Scientist: The target is an RNA polymerase sigma-70 factor from Bacteroides, or perhaps one domain of it. The site sets two demands at once: a greasy surface of leucines, isoleucines and aromatic rings that wants nonpolar cover, and a fringe of charged and polar groups that need suitable partners. The starting point is a 66-residue helical minibinder.

Target sequence: MDIQEEKQLIILLQLGNKEAFSLLYEQYWERVYNFSRLYISDINLVEDIVQEVFIKLWISREMIHANDSIKSLLFFMARNLIFSHHRKKINEDFYKMTVLQAMAEDSYANVEEEYEAHDLQDFINKLIQELSPRCQEIFNMSRKQNLSYKEIAQSLQISEKTVENQISIALKHLKKNLYLLIMFM

Starting binder: MSEREARRKYRRLLRLFRPFLEQFPEFREIVRKMAERIDELTIDGILEGMDDLIDLVLYAAQGIPS

A model of the two together, with the target as the first chain:
Amino acid sequence: MDIQEEKQLIILLQLGNKEAFSLLYEQYWERVYNFSRLYISDINLVEDIVQEVFIKLWISREMIHANDSIKSLLFFMARNLIFSHHRKKINEDFYKMTVLQAMAEDSYANVEEEYEAHDLQDFINKLIQELSPRCQEIFNMSRKQNLSYKEIAQSLQISEKTVENQISIALKHLKKNLYLLIMFM
Amino acid sequence: MSEREARRKYRRLLRLFRPFLEQFPEFREIVRKMAERIDELTIDGILEGMDDLIDLVLYAAQGIPS
């Protein structure tokens, strides 16, 4: 499905078009299923998660914009549901091993995906929005205002070490979720 | 997973990450070379390449000028 076809389906979905919903389900259900299977062994629970992701998509349809990435939205919905069932943080080594395991088991190929520079930028921005307000502020001062760690520390009246720690938290959050995105894709 | 499937996923990740990374002139040559060498990589080399792409995105996301 190319970008323009997907945008048209999103517009129709916003209007309550059930055919557009069904086409989006057919396009993405297996991706949600395979992603969930990496973390959940109970096939019935995985099927429930897939259903819940698409129920959430339908319920939230009026809040989706045509320029939003449906892939990112489905990713965040699936991730949140998967990890709410486990309630457990998983370190970077686990994500790398999960990539190796999934590559050994995955026989399905999704070959017709197209991506633009703004899609990854939007994904990164949404991940930053999940950080604490203080962490977001410090990361954005470094990224968007081009301030040094020293300048950030002086502006906020905190130590440079505190700035470094908050940037590290942000980068770990991004890295973890970029590994998860690889597994979703 | 076969090397063919791993290589296919790596190409997809390059399609995702490359447009973002190429906005930064310092990463254009690195990304171009990674794309050119896909067919030379073993499965371990592909997995390391995916990790390297993530590290490049993290570096670019910090907005640090060169």

Colleague: Keep in mind that a model supplies both the structures and the binding effects; nothing here is measured. In the starting model, helices 1 and 3 of the binder make most of the contacts. That design is the first reference.

Scientist: True or false: L13A/I54V is predicted to make this a weaker binder of the target.

Colleague: False; the model expects a stronger one, so A13 and V54 carry forward into the new reference. In the start, L13 on helix 1 and I54 on helix 3 both pack against the target's I182. A13 keeps that contact with less bulk, while V54 gives it up but still packs on K175, L178 and Y179. The pose shifts, and the binder's K9 gains a hydrogen bond to the backbone of M183. Less crowding around I182 may help, though the two changes aren't separated.

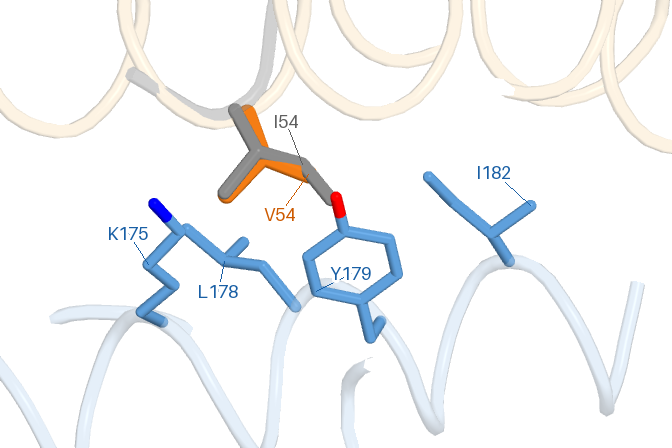
I54V with the old side chain in gray, the new one in orange, and the target's K175, L178, Y179 and I182 in blue. These views use one predicted model apiece and draw its polar contacts as dashes; a bond that most other predictions lack is treated as absent in the text.

Scientist: True or false: compared with the reference, M1I/F20N/A61Y changes predicted binding very little.

Colleague: False; predicted binding deteriorates badly, and the reference stays. F20, on helix 1, packs on the target's L120, Q121 and I124, but N20 keeps only L120. On helix 3, Y61 gains packing on Q121, I124, I128 and F139, plus a hydrogen bond to N125. I1, in the leading loop, has little left of M1's contact with M183. The binder also sits differently, so Y61's gains come with a changed pose. A polar N20 is probably a poor substitute for an aromatic ring on this greasy patch.

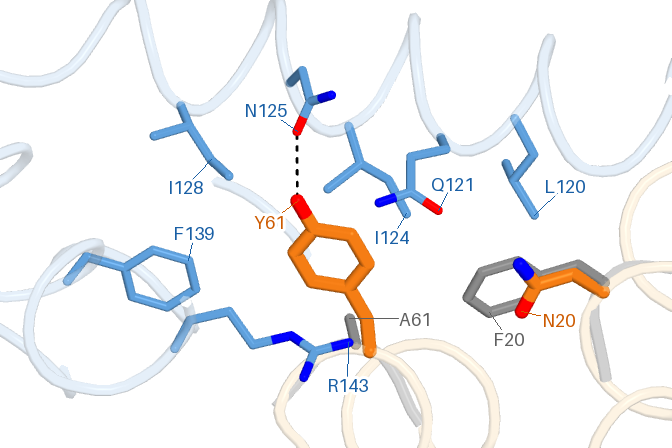
A61Y and F20N, with the old binder laid onto the new pose, near the target's L120, Q121, I124, N125, I128, F139 and R143.

Scientist: I'm deciding whether to order the F17Q/M50V mutant. Is it predicted to bind better or worse than the reference?

Colleague: Worse; the predicted drop is large, and neither change is kept. In the reference, F17 on helix 1 packs on the target's L120 and I182, and M50 on helix 3 packs on I182 and M183. The model can't place the mutant reliably, so there are no new contacts to read. Q17 would bring a polar amide to a nonpolar contact, which is a likely part of the problem, but V50 came along with it.

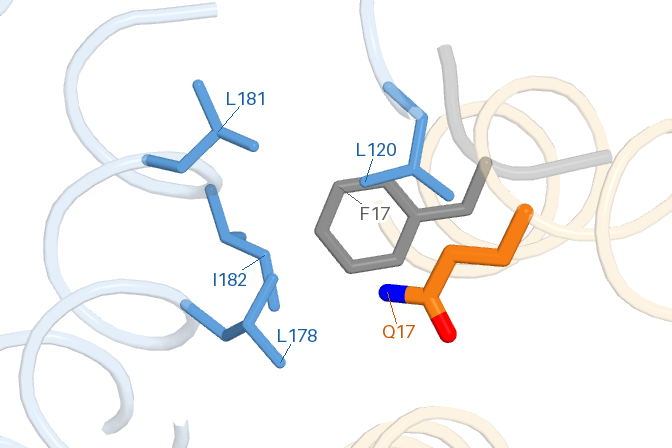
F17Q near the target's L120, L178, L181 and I182.

Scientist: A colleague thinks R12W/R15Y/F20S binds the target more poorly than the reference. Do the predictions agree?

Colleague: Yes, your colleague is right, by a wide predicted margin; the reference stands. All three sit on helix 1. R12 packs on the target's M185 and hydrogen-bonds to its backbone, despite having the like-charged R31 nearby; W12 keeps only the packing. R15 packs on Y115, whereas Y15 finds no lasting partner. S20 makes only slight contact with A117, losing L120, Q121 and I124. Serine is probably too small and polar to replace F20, though its share of the loss is unknown.

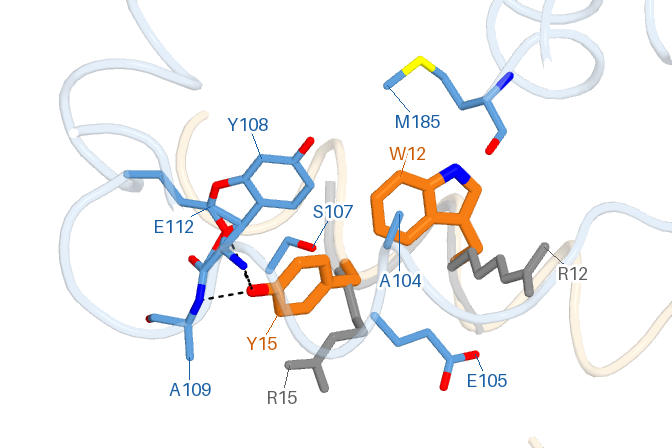
R12W and R15Y, with the old binder laid onto the new pose, near the target's A104, E105, S107, Y108, A109, E112 and M185.

Scientist: How does D51P/Q62N/P65D compare with the reference?

Colleague: It probably underperforms the reference by a lot, so it is dropped. D51, on helix 3, hydrogen-bonds to the target's Y179; P51 has only a faint contact there. Further along that helix, Q62 packs on F139 and L171, while N62 packs on F139 and R143. Position 65, in the tail, has no steady contact either way. Proline fits poorly inside a helix, so P51 may well disturb helix 3. In keeping with a wider shift, V57 loses L120 and K9 loses its packing on M183.

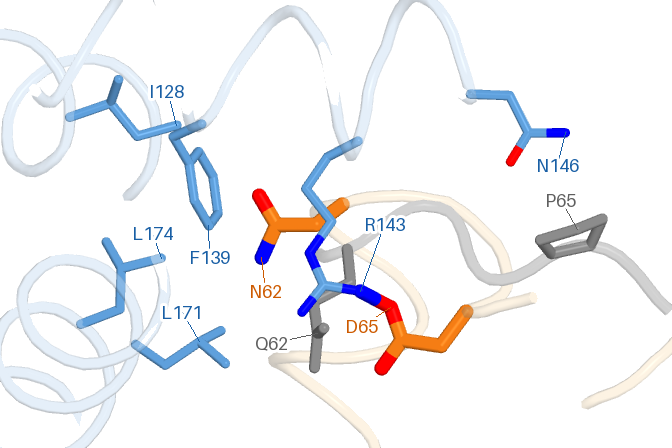
Q62N and P65D near the target's I128, F139, R143, N146, L171 and L174.

Scientist: True or false: A13M/L58Y is predicted to make the binder weaker.

Colleague: True; it is predicted to be much weaker, and A13 and L58 remain. M13 still packs on the target's I182, but with far more bulk than alanine. On helix 3, L58 packs on L174 and K175, whereas Y58 moves to L171. The pose shifts, and K9 loses its hydrogen bond to the backbone of M183. The extra size at both positions may be what forces the shift.

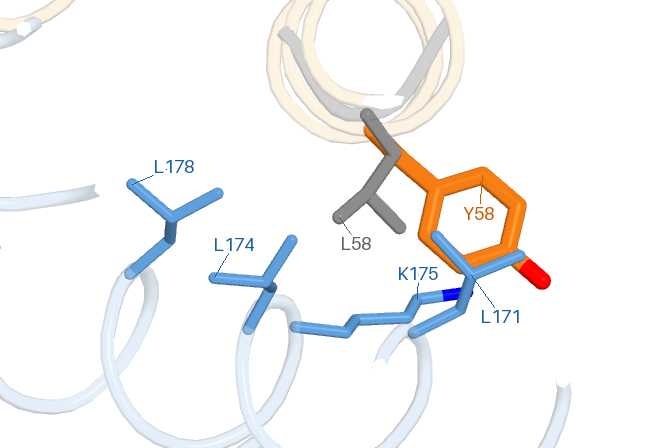
L58Y near the target's L171, L174, K175 and L178.

Scientist: True or false: F20L/V54A/V57T leaves predicted binding about where the reference has it.

Colleague: False; predicted binding falls steeply, and the reference is unchanged. L20 holds on to the target's L120 but loses Q121 and I124. On helix 3, A54 keeps K175 and loses L178 and Y179, while T57 keeps L178 and loses L120. D51's hydrogen bond to Y179 goes too. All three replacements offer less nonpolar surface, which probably matters here, but their effects can't be told apart.

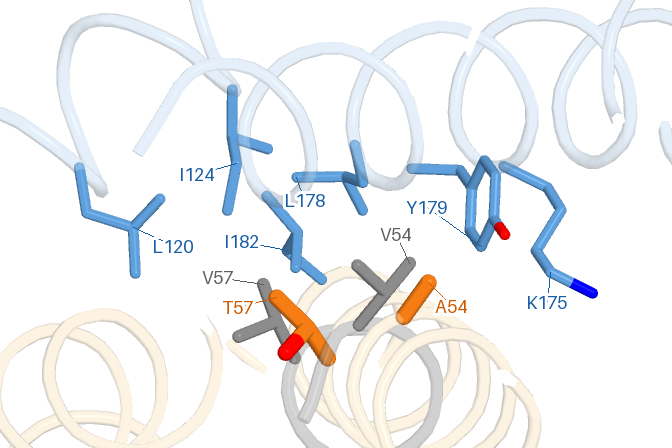
V54A and V57T near the target's L120, I124, K175, L178, Y179 and I182.

Scientist: I might order M1Q/D55Q/L58K. Should I expect better or worse binding than the reference?

Colleague: Worse, with a large predicted drop; none of it is kept. In the reference, D55 on helix 3 forms a salt bridge with the target's K175, beside L58, which packs on L174 and K175. M1 packs on M183. The model gives no dependable placement for the mutant. Still, Q55 removes a negative charge that suits K175, and K58 adds a positive one nearby, so charge is a plausible culprit.

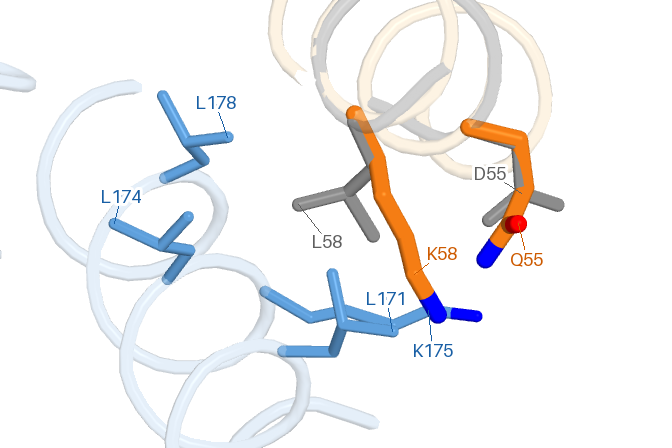
L58K and D55Q, with the mutant laid onto the earlier design's pose, near the target's L171, L174, K175 and L178.

Scientist: Is it true, as a colleague thinks, that L16A/Y59R/Q62R is predicted to bind more poorly than the reference?

Colleague: No, it is predicted to bind more strongly, so A16, R59 and R62 join the reference. On helix 1, A16 keeps L16's packing on the target's Y115 and M185 but gives up L120 and L181. On helix 3, R62 retains Q62's contacts with F139 and L171 and adds a hydrogen bond to Y149. Position 59 has no steady contact before or after. Arginine's long chain and polar end may suit this edge, but the three changes arrive together.

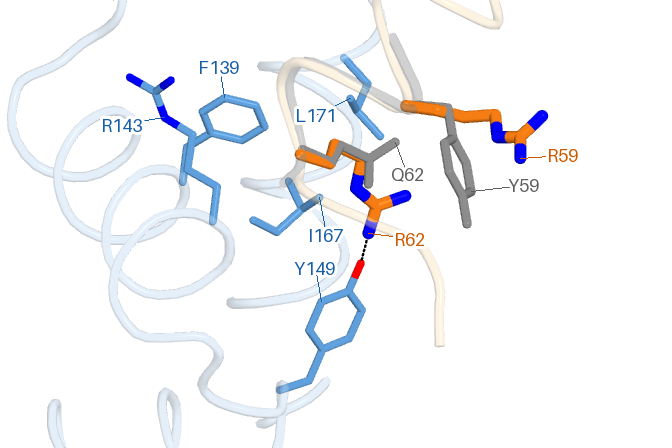
Q62R and Y59R near the target's F139, R143, Y149, I167 and L171.

Scientist: Evaluate F27Y/A61V/S66Q against the new reference.

Colleague: It probably matches the reference, which therefore stays. Position 27 on helix 2 and position 66 at the tail have no steady target contact, before or after. V61, on helix 3, keeps A61's packing on the target's I124 and adds F139 and R143. Against that, D51 loses its hydrogen bond to Y179. Gains and losses may roughly cancel.

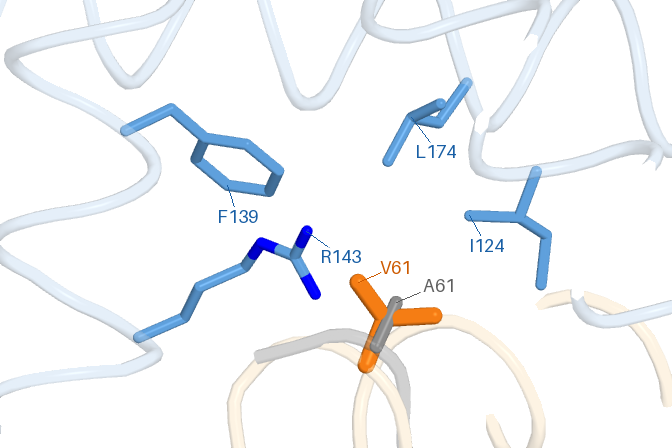
A61V near the target's I124, F139, R143 and L174.

Scientist: True or false: F20V/M50F is predicted to weaken the binder.

Colleague: True; the predicted loss is large, and F20 and M50 stay. V20 packs on the target's A117 and L120 but no longer on Q121 or I124. F50 keeps I182, trading M183 for M103. K9's hydrogen bond to the backbone of M183 also disappears. Valine is probably too small to cover what F20 covers, though F50 may contribute to the loss.

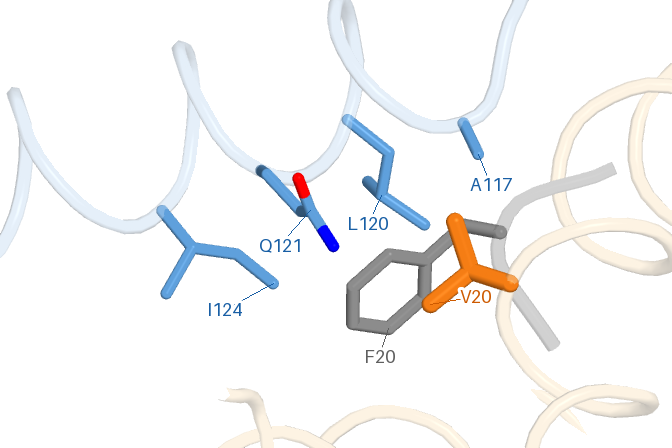
F20V near the target's A117, L120, Q121 and I124.

Scientist: True or false: P19S/A61D/R62F changes predicted binding very little.

Colleague: False; predicted binding gets worse, plainly but not drastically, and the reference holds. S19, on helix 1, swaps P19's packing on the target's Y115 and A117 for hydrogen bonds to their backbone. D61 keeps I124 and gains a hydrogen bond to Q121 and a salt bridge with R143. F62 packs on F139, R143 and L171 but loses R62's hydrogen bond to Y149. F20 also comes off I124. The contacts don't fully explain the decline, since several look favorable.

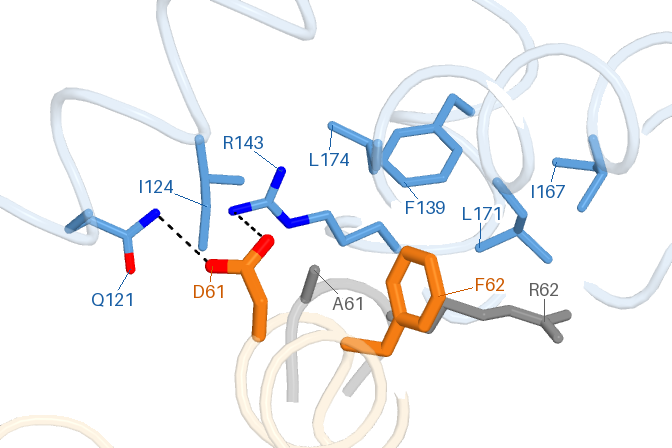
R62F and A61D near the target's Q121, I124, F139, R143, I167, L171 and L174.

Scientist: If I order A13I/A16L, is the prediction better or worse binding than the reference?

Colleague: Worse, and by a lot; both alanines stay. I13 still packs on the target's I182, and L16 packs on Y115 and M185 while adding L181. Yet F17 loses L181, and K9 loses its hydrogen bond to the backbone of M183. The added bulk on helix 1 probably displaces neighbors that matter more.

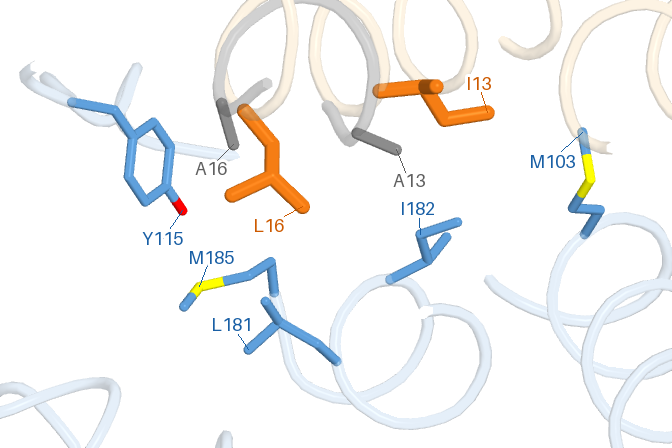
A16L and A13I near the target's M103, Y115, L181, I182 and M185.

Scientist: A colleague expects V54D/L58G to bind more poorly than the reference. Is that what the model predicts?

Colleague: Yes, your colleague is right; the predicted loss is large, and the reference remains. V54 packs on the target's K175, L178 and Y179, and L58 on L174, K175 and L178. The mutant has no reliable modelled placement. A charged D54 and a G58 without a side chain would both remove nonpolar cover, which probably hurts.

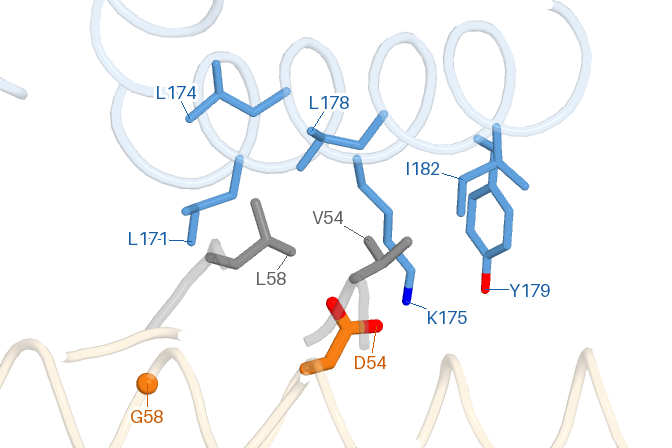
V54D and L58G, with the mutant laid onto the earlier design's pose, near the target's L171, L174, K175, L178, Y179 and I182.

Scientist: How does M1A/R4I/F20M measure up to the reference?

Colleague: It probably matches the reference, so nothing changes. M20 packs on the target's A117, L120 and Q121, losing only I124 from F20's set. A1 gives up M1's packing on M183, and position 4, early in helix 1, has no steady contact either way. Methionine is large and nonpolar, which may be why it can stand in for F20 here.

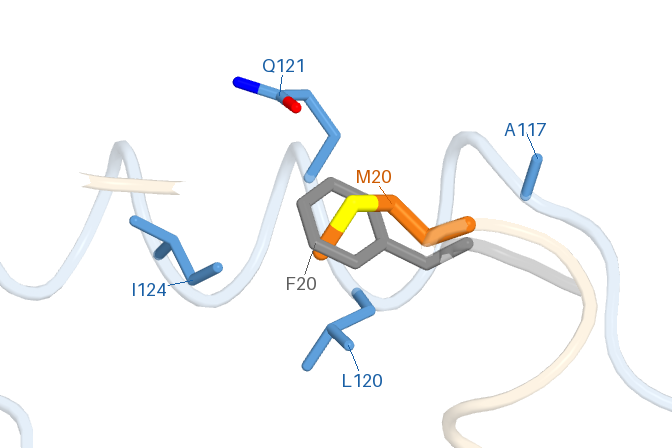
F20M near the target's A117, L120, Q121 and I124.

Scientist: True or false: P19E/A61M is predicted to be a weaker binder than the reference.

Colleague: True; it is predicted to be far weaker and is not kept. P19 packs on the target's Y115 and A117, and A61 on I124. The mutant's placement is too uncertain to read. E19 would put a charge where a nonpolar side chain packs, and M61 is much bulkier than alanine; either could be to blame.

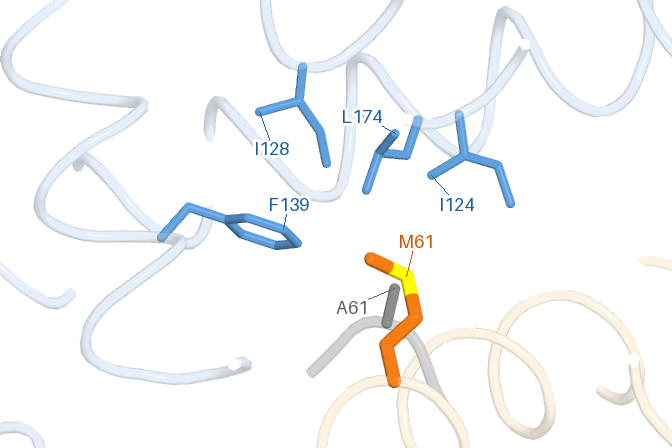
A61M near the target's I124, I128, F139 and L174.

Scientist: So which design finishes on top?

Colleague: The reference set by L16A/Y59R/Q62R. With L13A and I54V, it differs from the start by five changes, and it is predicted to bind far better than the start.

Final binder: MSEREARRKYRRALRAFRPFLEQFPEFREIVRKMAERIDELTIDGILEGMDDLVDLVLRAARGIPS

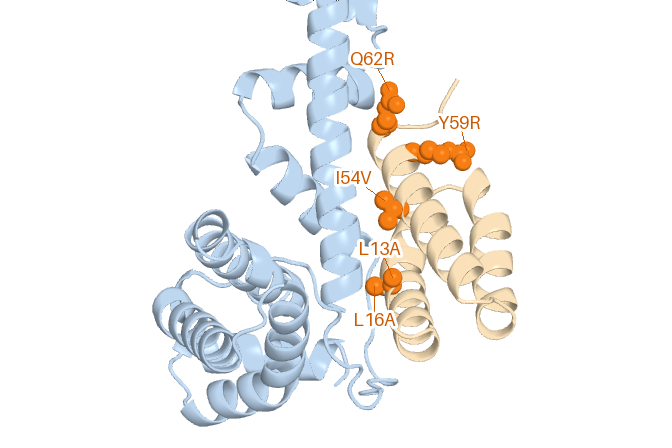
The whole final complex, with the target in pale blue, the binder in pale orange, and the side chains that differ from the start as orange spheres.

Scientist: What does this target want from a binder, then?

Colleague: The predictions favor a large nonpolar side chain at position 20, against L120, Q121 and I124. Phenylalanine serves, and methionine holds up in its one trial; asparagine, serine, leucine and valine all appear in much weaker mutants. F17 and M50 also look worth keeping, as does leucine at 58, where tyrosine, lysine and glycine each accompany large losses. Position 54 favors valine, with alanine and aspartate both in poor company.

Near I182 and Y115, less is more: alanine at 13 and 16 is favored, and bulkier residues there coincide with large losses. At 61, alanine or valine looks safe, while tyrosine, methionine and aspartate do not. P19 is best left alone.

Around the edge, the polar partners count: D55 for K175, D51 for Y179, R12 for the backbone of M185, and arginine at 62, which reaches Y149 while packing on F139 and L171. Avoid proline within helix 3, and avoid positive charge beside K175. Most changes were tried in groups, so these are leanings of the model about positions, not proven effects of single residues.